# Side-chain changes in a minibinder against a PPOX class F420-dependent oxidoreductase

The starting design is a helical minibinder of 93 residues, modelled against a PPOX class F420-dependent oxidoreductase from an Anaerolineales bacterium. All structures and binding outcomes are computed, and none has been tested experimentally.

Target sequence: MVTLTDLGNEQFISLETFRKNGQGVKTPVWVVGEGDKVYVWTQRESWKVKRIRNNSQVRLAKSDQRGNTSGEWVSAQAHVLDTPEERAKMRQRLTQKYGLMARLFLLMGRLRGNSDGQVVIEISAE

Starting design: QLKIIKKKIEKALKIKDKKKRKEAVEQIFMDLFYDMFREIKKAKSEKEKDKILLKYAKYVLYVQDKQKKKDPDYHPYDYLFGLYEMAQEEAEQ

Structure prediction before any mutation:
Amino acid sequence: MVTLTDLGNEQFISLETFRKNGQGVKTPVWVVGEGDKVYVWTQRESWKVKRIRNNSQVRLAKSDQRGNTSGEWVSAQAHVLDTPEERAKMRQRLTQKYGLMARLFLLMGRLRGNSDGQVVIEISAE
Amino acid sequence: QLKIIKKKIEKALKIKDKKKRKEAVEQIFMDLFYDMFREIKKAKSEKEKDKILLKYAKYVLYVQDKQKKKDPDYHPYDYLFGLYEMAQEEAEQ
């Protein structure tokens, strides 16, 4: 039996978000668990963010970075956090979990001038 | 070191076979991450590590920009973590 907290310990999960017609779209995402919630770092202008703003219901499963899933799917609720304060918290979460890898990839984002172009998806139990 | 990286990516992008071109570009990213981990291993302070990270971030972005111009449908973020992890394992041997 897989819990949301268990999925927060993974490096990647497959995040399923839903179109208006109910069709699911699965994308691999980089995750950090904190407390009873899971956090995702993604681009503000992505379709997954647009879908979550329209329909907060999501599903998650263990995944590799290419989207190959294994194990059970967990239903959850998601909402978008789009403030400088929430981005700063997320950068801390990423650095704490991933260390050097997070520092490198966050620097790459800064160098492209894209530090404020990301948002945080907060995922919680239904 | 940038001069060498420029020559490597220019040579790789001249490869006509798309699969072989992709493999050559991926090897360039692997080499960059391996070299970075080697330098990080020798770093004596967090300030030194920050300088090394900044240098390699610029190198990776340079290669990525050249690759994207040649193959715009190719999305290197799909595999960069995997290449990073493989290079980290090799550097730690």

The binder lies mainly against a helical stretch of the target, from L100 to R112. Helix 2 of the binder covers target L100 and L104, while helix 3 runs along L100, R103, L104, M108 and L111. Binder E46 and D50 form salt bridges with target R103, and binder D65 forms one with R112. Helix 4 meets target F12, W30, M101, L104 and F105, and its E85 hydrogen-bonds to target Q11.

Each candidate is built on and compared with the reference, the best design up to that point. Changed positions always belong to the binder.

## Candidate 1: L53→F/D78→K

For the L53→F/D78→K variant, predicted affinity falls far below that of the reference. L53 in helix 3 lies against target L100, R103 and L104, while loop residue D78 only grazes target Q65 and R66. The candidate has no reliable pose, so crowding by the ring cannot be separated from the effect of the charge reversal.

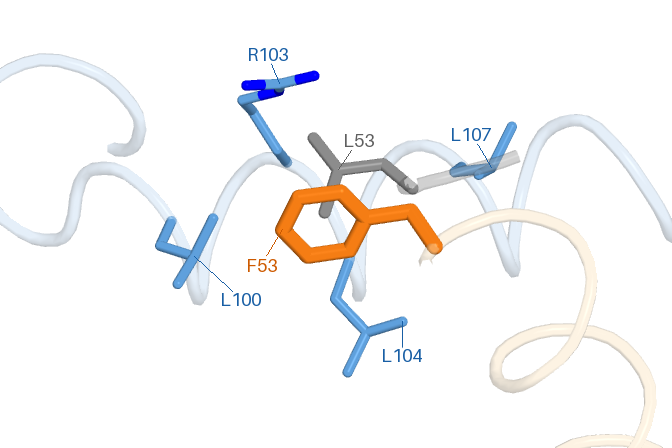
L53→F beside target L100, R103, L104 and L107, with the old side chain gray, the new one orange and target residues blue. The close-ups each come from a single predicted structure, whose polar contacts are dashed; the discussion ignores those that don't recur across predictions.

## Candidate 2: L54→V/D78→E

Where L54→V/D78→E is made, predicted affinity is roughly preserved. Position 54 trades target L111 for L107, E78 rests on target V29, and binder E85 gains contact with target M101. Both changes keep the character of the side chain, which may explain the tolerance. Neither is carried forward.

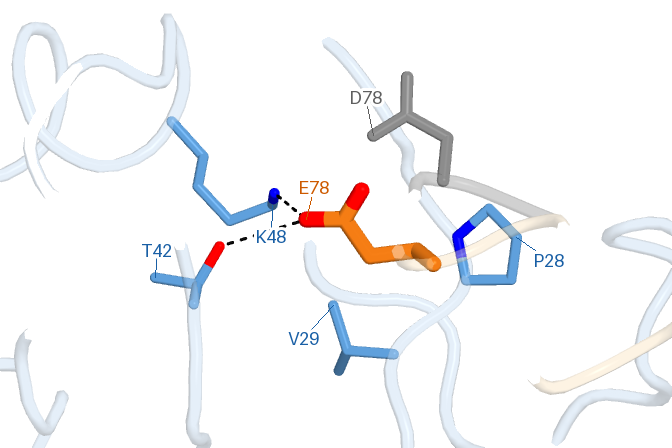
D78→E near target P28, V29, T42 and K48, with the old binder laid onto the new pose.

## Candidate 3: L53→R/Y77→R

Next to the reference, the L53→R/Y77→R variant is predicted to bind far worse. No dependable pose emerges. Arginine at 53 would put a positive charge among target leucines and beside R103, a plausible liability. Loop residue Y77 has no steady target contact to lose, though its replacement may also contribute.

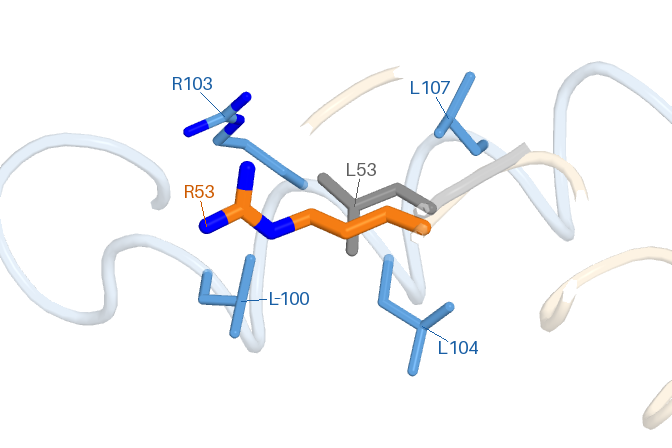
L53→R by target L100, R103, L104 and L107, with the variant laid onto the earlier pose.

## Candidate 4: K49→Y/D50→V/Y77→F

K49→Y/D50→V/Y77→F produces much looser predicted binding than the reference. Valine cannot make the salt bridge between D50 and target R103, whereas K49 only brushes that arginine and Y77 makes no lasting contact. The lost charge pair is a reasonable suspect, but three changes and an uncertain pose leave the cause open.

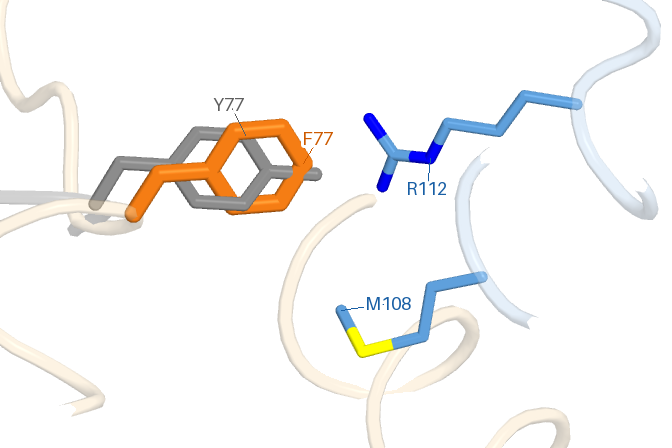
Y77→F near target M108 and R112, with the variant laid onto the earlier pose.

## Candidate 5: D65→L/E85→S

The predicted binding of D65→L/E85→S is about on par with that of the reference. L65 gives up the salt bridge to target R112, and S85 exchanges the hydrogen bond to target Q11 for contact with F12 and Q65. Binder L61 and F81 also lose target M108 and F105, respectively. Neither polar link appears essential, and the reference stays.

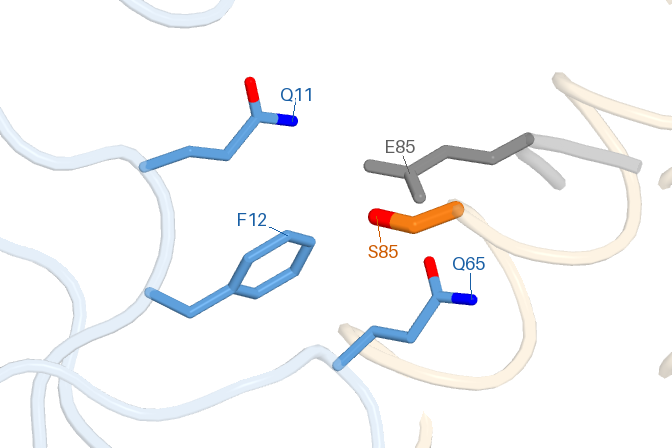
E85→S beside target Q11, F12 and Q65.

## Candidate 6: L53→W/E85→D

For L53→W/E85→D, predicted affinity drops steeply. The model cannot place this binder with confidence. Aspartate may be too short to reach target Q11, but that bond seemed dispensable in candidate 5. The likelier problem is a bulky indole in the space leucine occupies among target L100, R103 and L104.

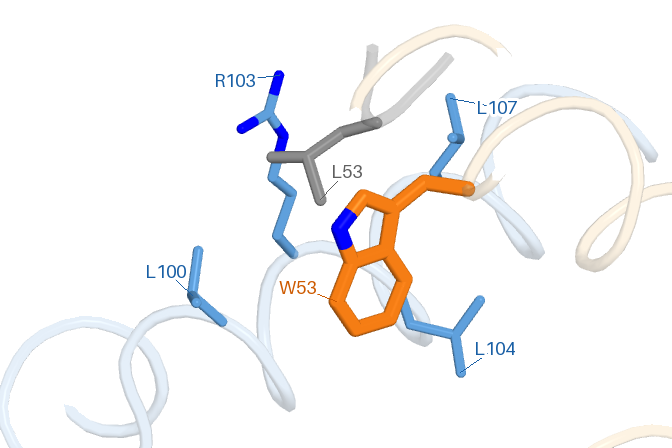
L53→W beside target L100, R103, L104 and L107.

## Candidate 7: L32→I/D78→L

With L32→I/D78→L, predicted affinity climbs. Where aspartate hardly met the target, L78 settles against target F12, P28, V29, W30 and Q65, a largely nonpolar patch suited to leucine. Position 32 in helix 2 makes no steady target contact in either form, so L78 is the probable source of the gain, although it is not tested alone. Both changes enter the reference.

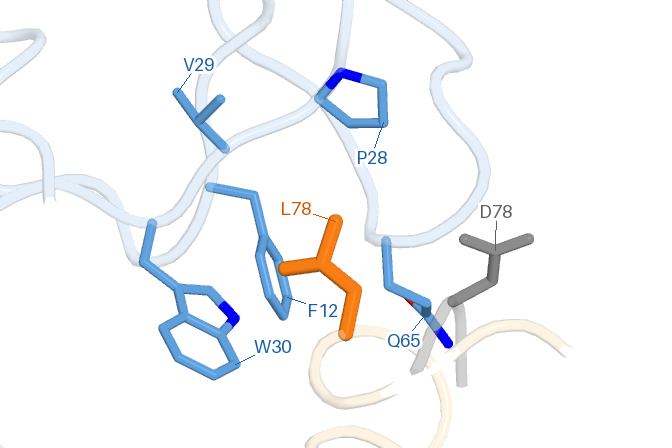
D78→L among target F12, P28, V29, W30 and Q65, with the old binder laid onto the new pose.

## Candidate 8: L53→F/D65→Q/L78→Y

Against the new reference, L53→F/D65→Q/L78→Y is expected to bind far worse. Aromatic rings replace two well-seated leucines, and glutamine removes the charge facing target R112. Either ring might fit poorly, but without a trustworthy pose the loss cannot be assigned.

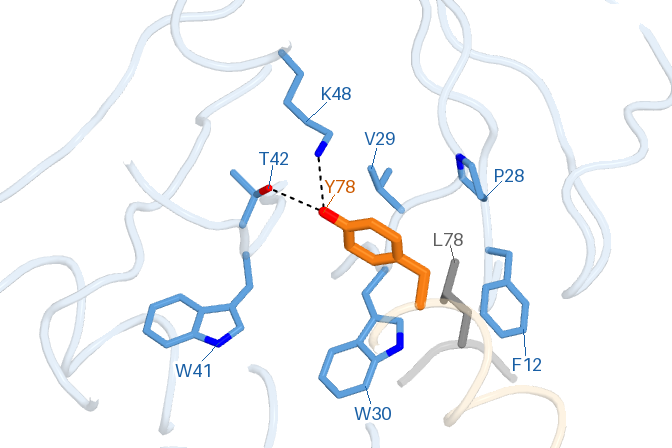
L78→Y with target F12, P28, V29, W30 and neighbouring residues.

## Candidate 9: V60→L/E85→M/M86→R

V60→L/E85→M/M86→R gives tighter predicted binding than the reference. The longer L60 keeps target M108 and also reaches L104. M85 replaces the hydrogen bond to target Q11 with packing against Q11, F12 and M101, while position 86 has no steady contact before or after. Fuller nonpolar coverage plausibly explains the gain, and all three changes are carried forward.

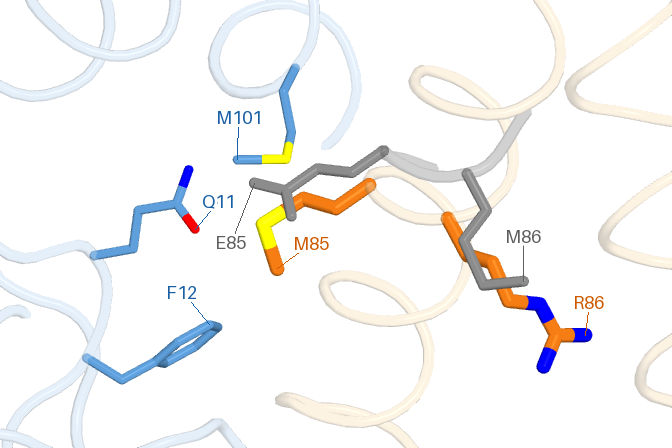
E85→M and M86→R near target Q11, F12 and M101.

## Candidate 10: L53→F/L80→V

The computed binding of L53→F/L80→V is weaker than that of the reference. F53 still meets target L100, R103 and L104, and V80 still meets target F105, but binder L54 loses its contact with target L107. Phenylalanine can therefore be accommodated here, perhaps at the cost of disturbing its neighbour. The shorter valine may also contribute.

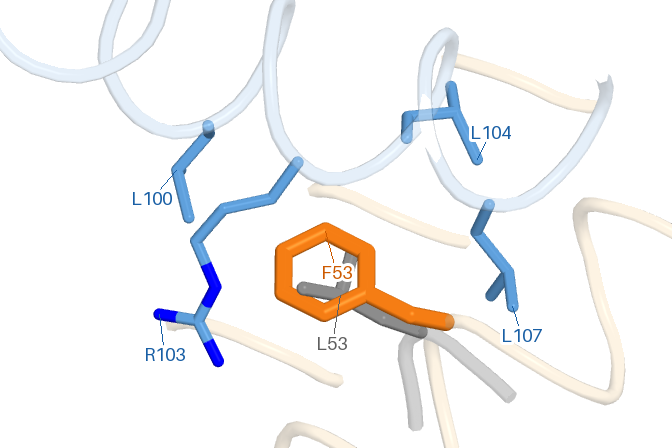
L53→F against target L100, R103, L104 and L107.

## Candidate 11: E46→Y/A57→V/Y84→W

For the E46→Y/A57→V/Y84→W variant, predicted affinity falls. Y46 loses the salt bridge to target R103. W84 keeps target M101 and L104 and adds L100, but loses F105 and the hydrogen bond from Y84 to the M101 backbone. V57 extends alanine's contact with target L107 to L104, M108 and L111. The added packing apparently fails to offset the lost polar links, or itself crowds the interface.

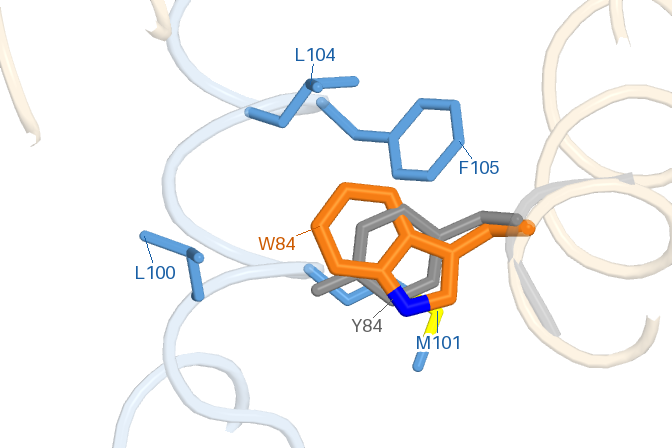
Y84→W beside target L100, M101, L104 and F105.

## Candidate 12: L53→D/Y84→V

Where L53→D/Y84→V is made, predicted affinity drops sharply. No credible pose is found. Aspartate would bring a charge against target L100 and L104, which nearby R103 may not compensate. Valine lacks both the ring that covers target M101, L104 and F105 and the hydroxyl that bonds to the backbone. Either change could be responsible.

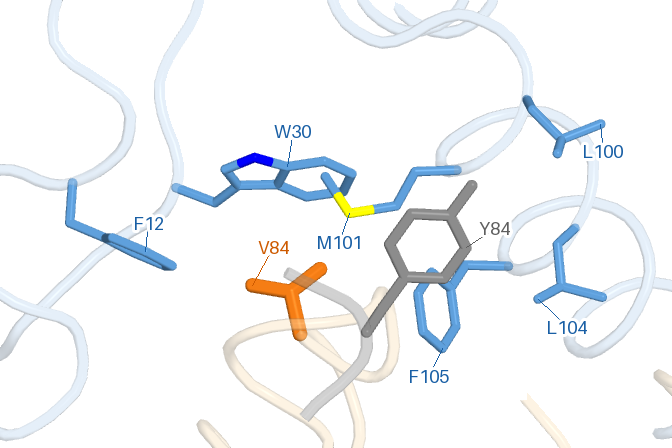
Y84→V near target M101, L104 and F105, with the variant laid onto the earlier pose.

## Candidate 13: D65→E/F81→P

Next to the reference, D65→E/F81→P is predicted to bind better. E65 only skims target R112, losing the salt bridge, and P81 keeps target W30 and F105 but not F12. Elsewhere, binder F33 gains target F105, and binder Y77 gains target T27 and P28. The changed residues' own contacts do not explain the gain; proline near the start of helix 4 may help position the preceding loop. Both changes are retained.

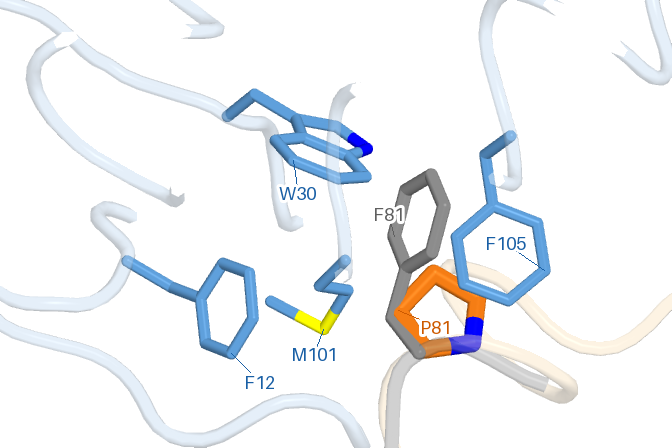
F81→P beside target F12, W30, M101 and F105.

## Candidate 14: Y77→D/L78→D

Y77→D/L78→D yields looser predicted binding than the reference. D77 leaves target T27 and P28 for a salt bridge with R112, while D78 keeps only a glancing contact with P28. Binder P81 and R86 pick up target F12 and Q65, respectively, but these additions seem a poor exchange for the loop's nonpolar packing.

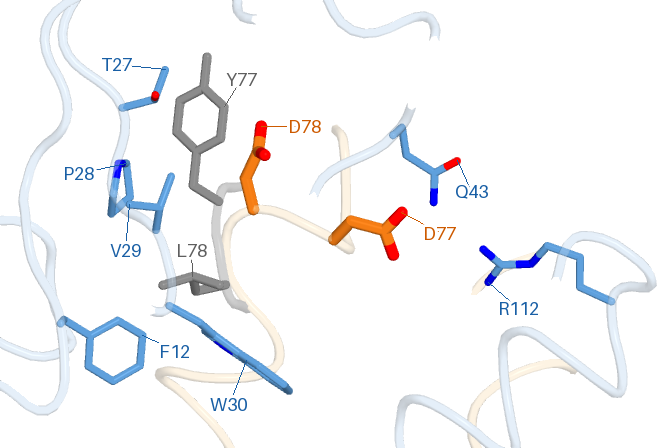
Y77→D and L78→D with target F12, T27, P28, V29, W30 and R112.

## Candidate 15: Q67→N/L78→D

The modelled binding of Q67→N/L78→D is weaker than that of the reference. Position 67 makes no steady target contact either way. D78 leaves the nonpolar patch for a hydrogen bond to target T42 and a salt bridge with target K48, and binder Y77 loses target T27 and P28. At target R112, binder E65 gains a salt bridge, but Q64 loses its hydrogen bond and the like-charged K68 draws close. The new polar pairs apparently do not replace the loop's packing.

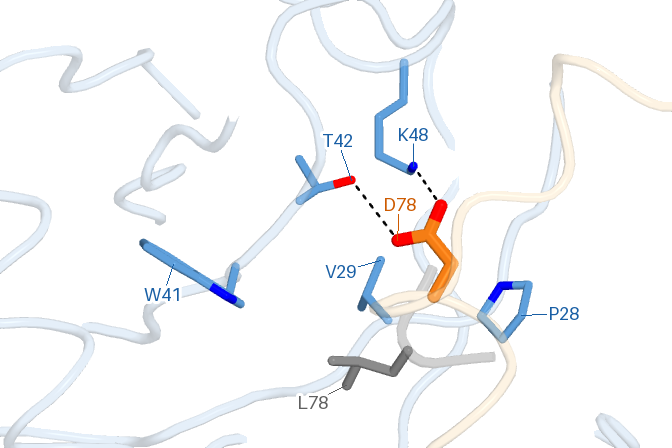
L78→D near target P28, V29, T42 and K48, with the old binder laid onto the new pose.

## Candidate 16: L60→M/Y84→V

For L60→M/Y84→V, predicted affinity falls far below that of the reference. M60 keeps target L104 and M108. V84 still touches target M101 and F105 but loses L104 and the backbone hydrogen bond. In the binder loop, Y77 shifts from target T27 and P28 to Q43, and L78 loses target F12. Since methionine preserves its contacts, removal of the tyrosine is the likelier cause.

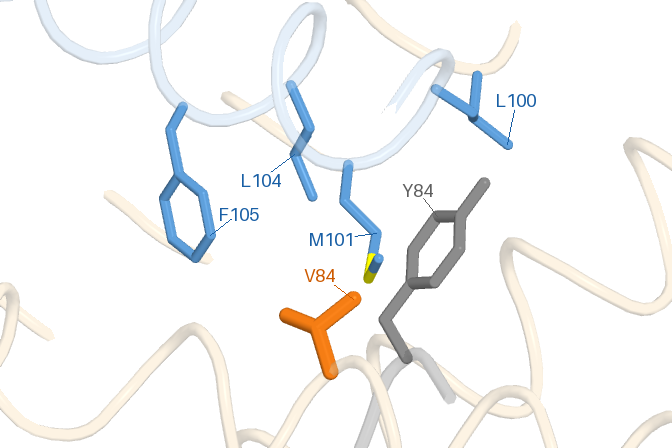
Y84→V beside target L100, M101, L104 and F105.

## Candidate 17: Q1→S/L78→D

With Q1→S/L78→D, predicted affinity declines. The binder's first residue has no steady contact in either form. D78 again pairs with target K48, and binder Y77 moves from target T27 and P28 to Q43. Binder M85 and R86 gain target Y98 and Q65, respectively, but the missing leucine probably outweighs both.

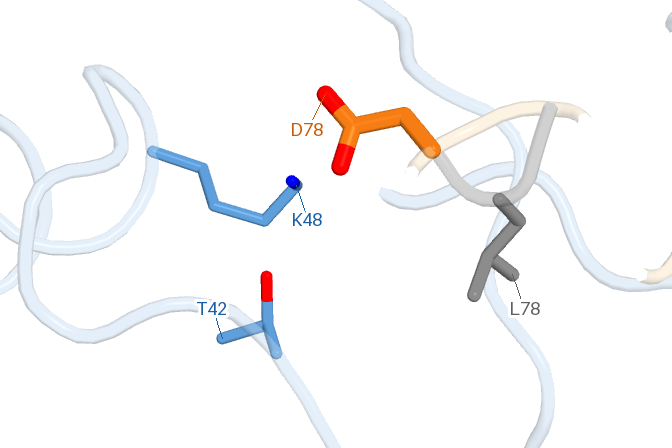
L78→D near target T42 and K48, with the old binder laid onto the new pose.

## Candidate 18: L78→D/A87→G

Relative to the reference, L78→D/A87→G is predicted to bind worse. D78 bridges to target K48, binder Y77 again trades target T27 and P28 for Q43, and binder I40 loses target L100. Binder Y79 and P81 gain target P28 and M101, respectively. Position 87 has no steady target contact, though glycine could loosen helix 4. The recurring loss with different partner changes points to L78→D.

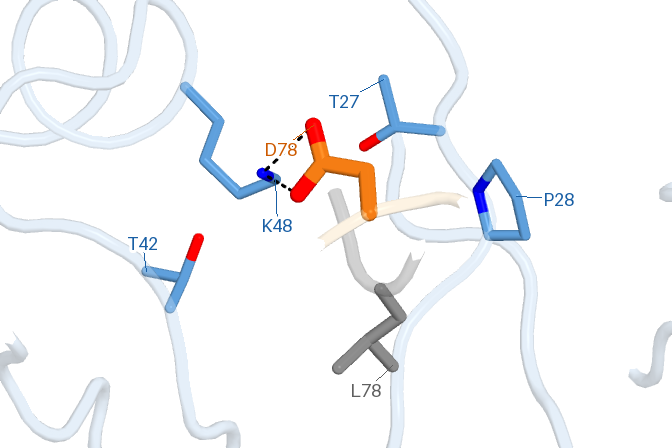
L78→D near target T27, P28, T42 and K48, with the old binder laid onto the new pose.

## The final design and what the target favors

The best design is candidate 13, which carries L32→I/V60→L/D65→E/D78→L/F81→P/E85→M/M86→R. Its interface is modelled with confidence, and its predicted binding is far better than that of the start.

Final design: QLKIIKKKIEKALKIKDKKKRKEAVEQIFMDIFYDMFREIKKAKSEKEKDKILLKYAKYLLYVQEKQKKKDPDYHPYLYLPGLYMRAQEEAEQ

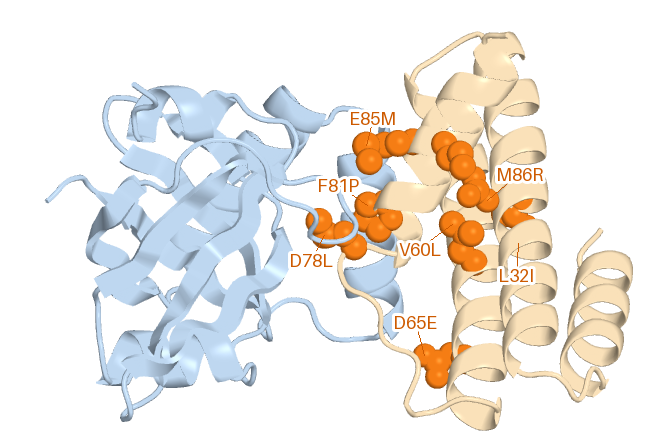
The whole final complex, with the target pale blue, the binder pale orange and the side chains that differ from the start as orange spheres.

The predictions favor nonpolar coverage of two target surfaces. The helical face from L100 to L111 is covered by binder F33, M36, I40, L53, L54, A57, L60, L61 and L80. Leucine is preferred at 53, where every candidate with an aromatic or charged replacement fares worse, though always alongside other changes. The patch around target F12, P28, V29 and W30 favors leucine at 78, supported by Y77, P81 and M85. The support for L60, P81 and M85 comes from combined changes only.

Among polar contacts, the predictions favor keeping Y84, which both packs on the helical face and bonds to the target M101 backbone, and the acidic E46 and D50 facing target R103. The salt bridge from binder position 65 to target R112 and the hydrogen bond from position 85 to target Q11 appear dispensable.

The changes to avoid are added bulk or charge at 53, valine or tryptophan at 84, and aspartate at 78, which lowers predicted affinity even when it finds a salt bridge.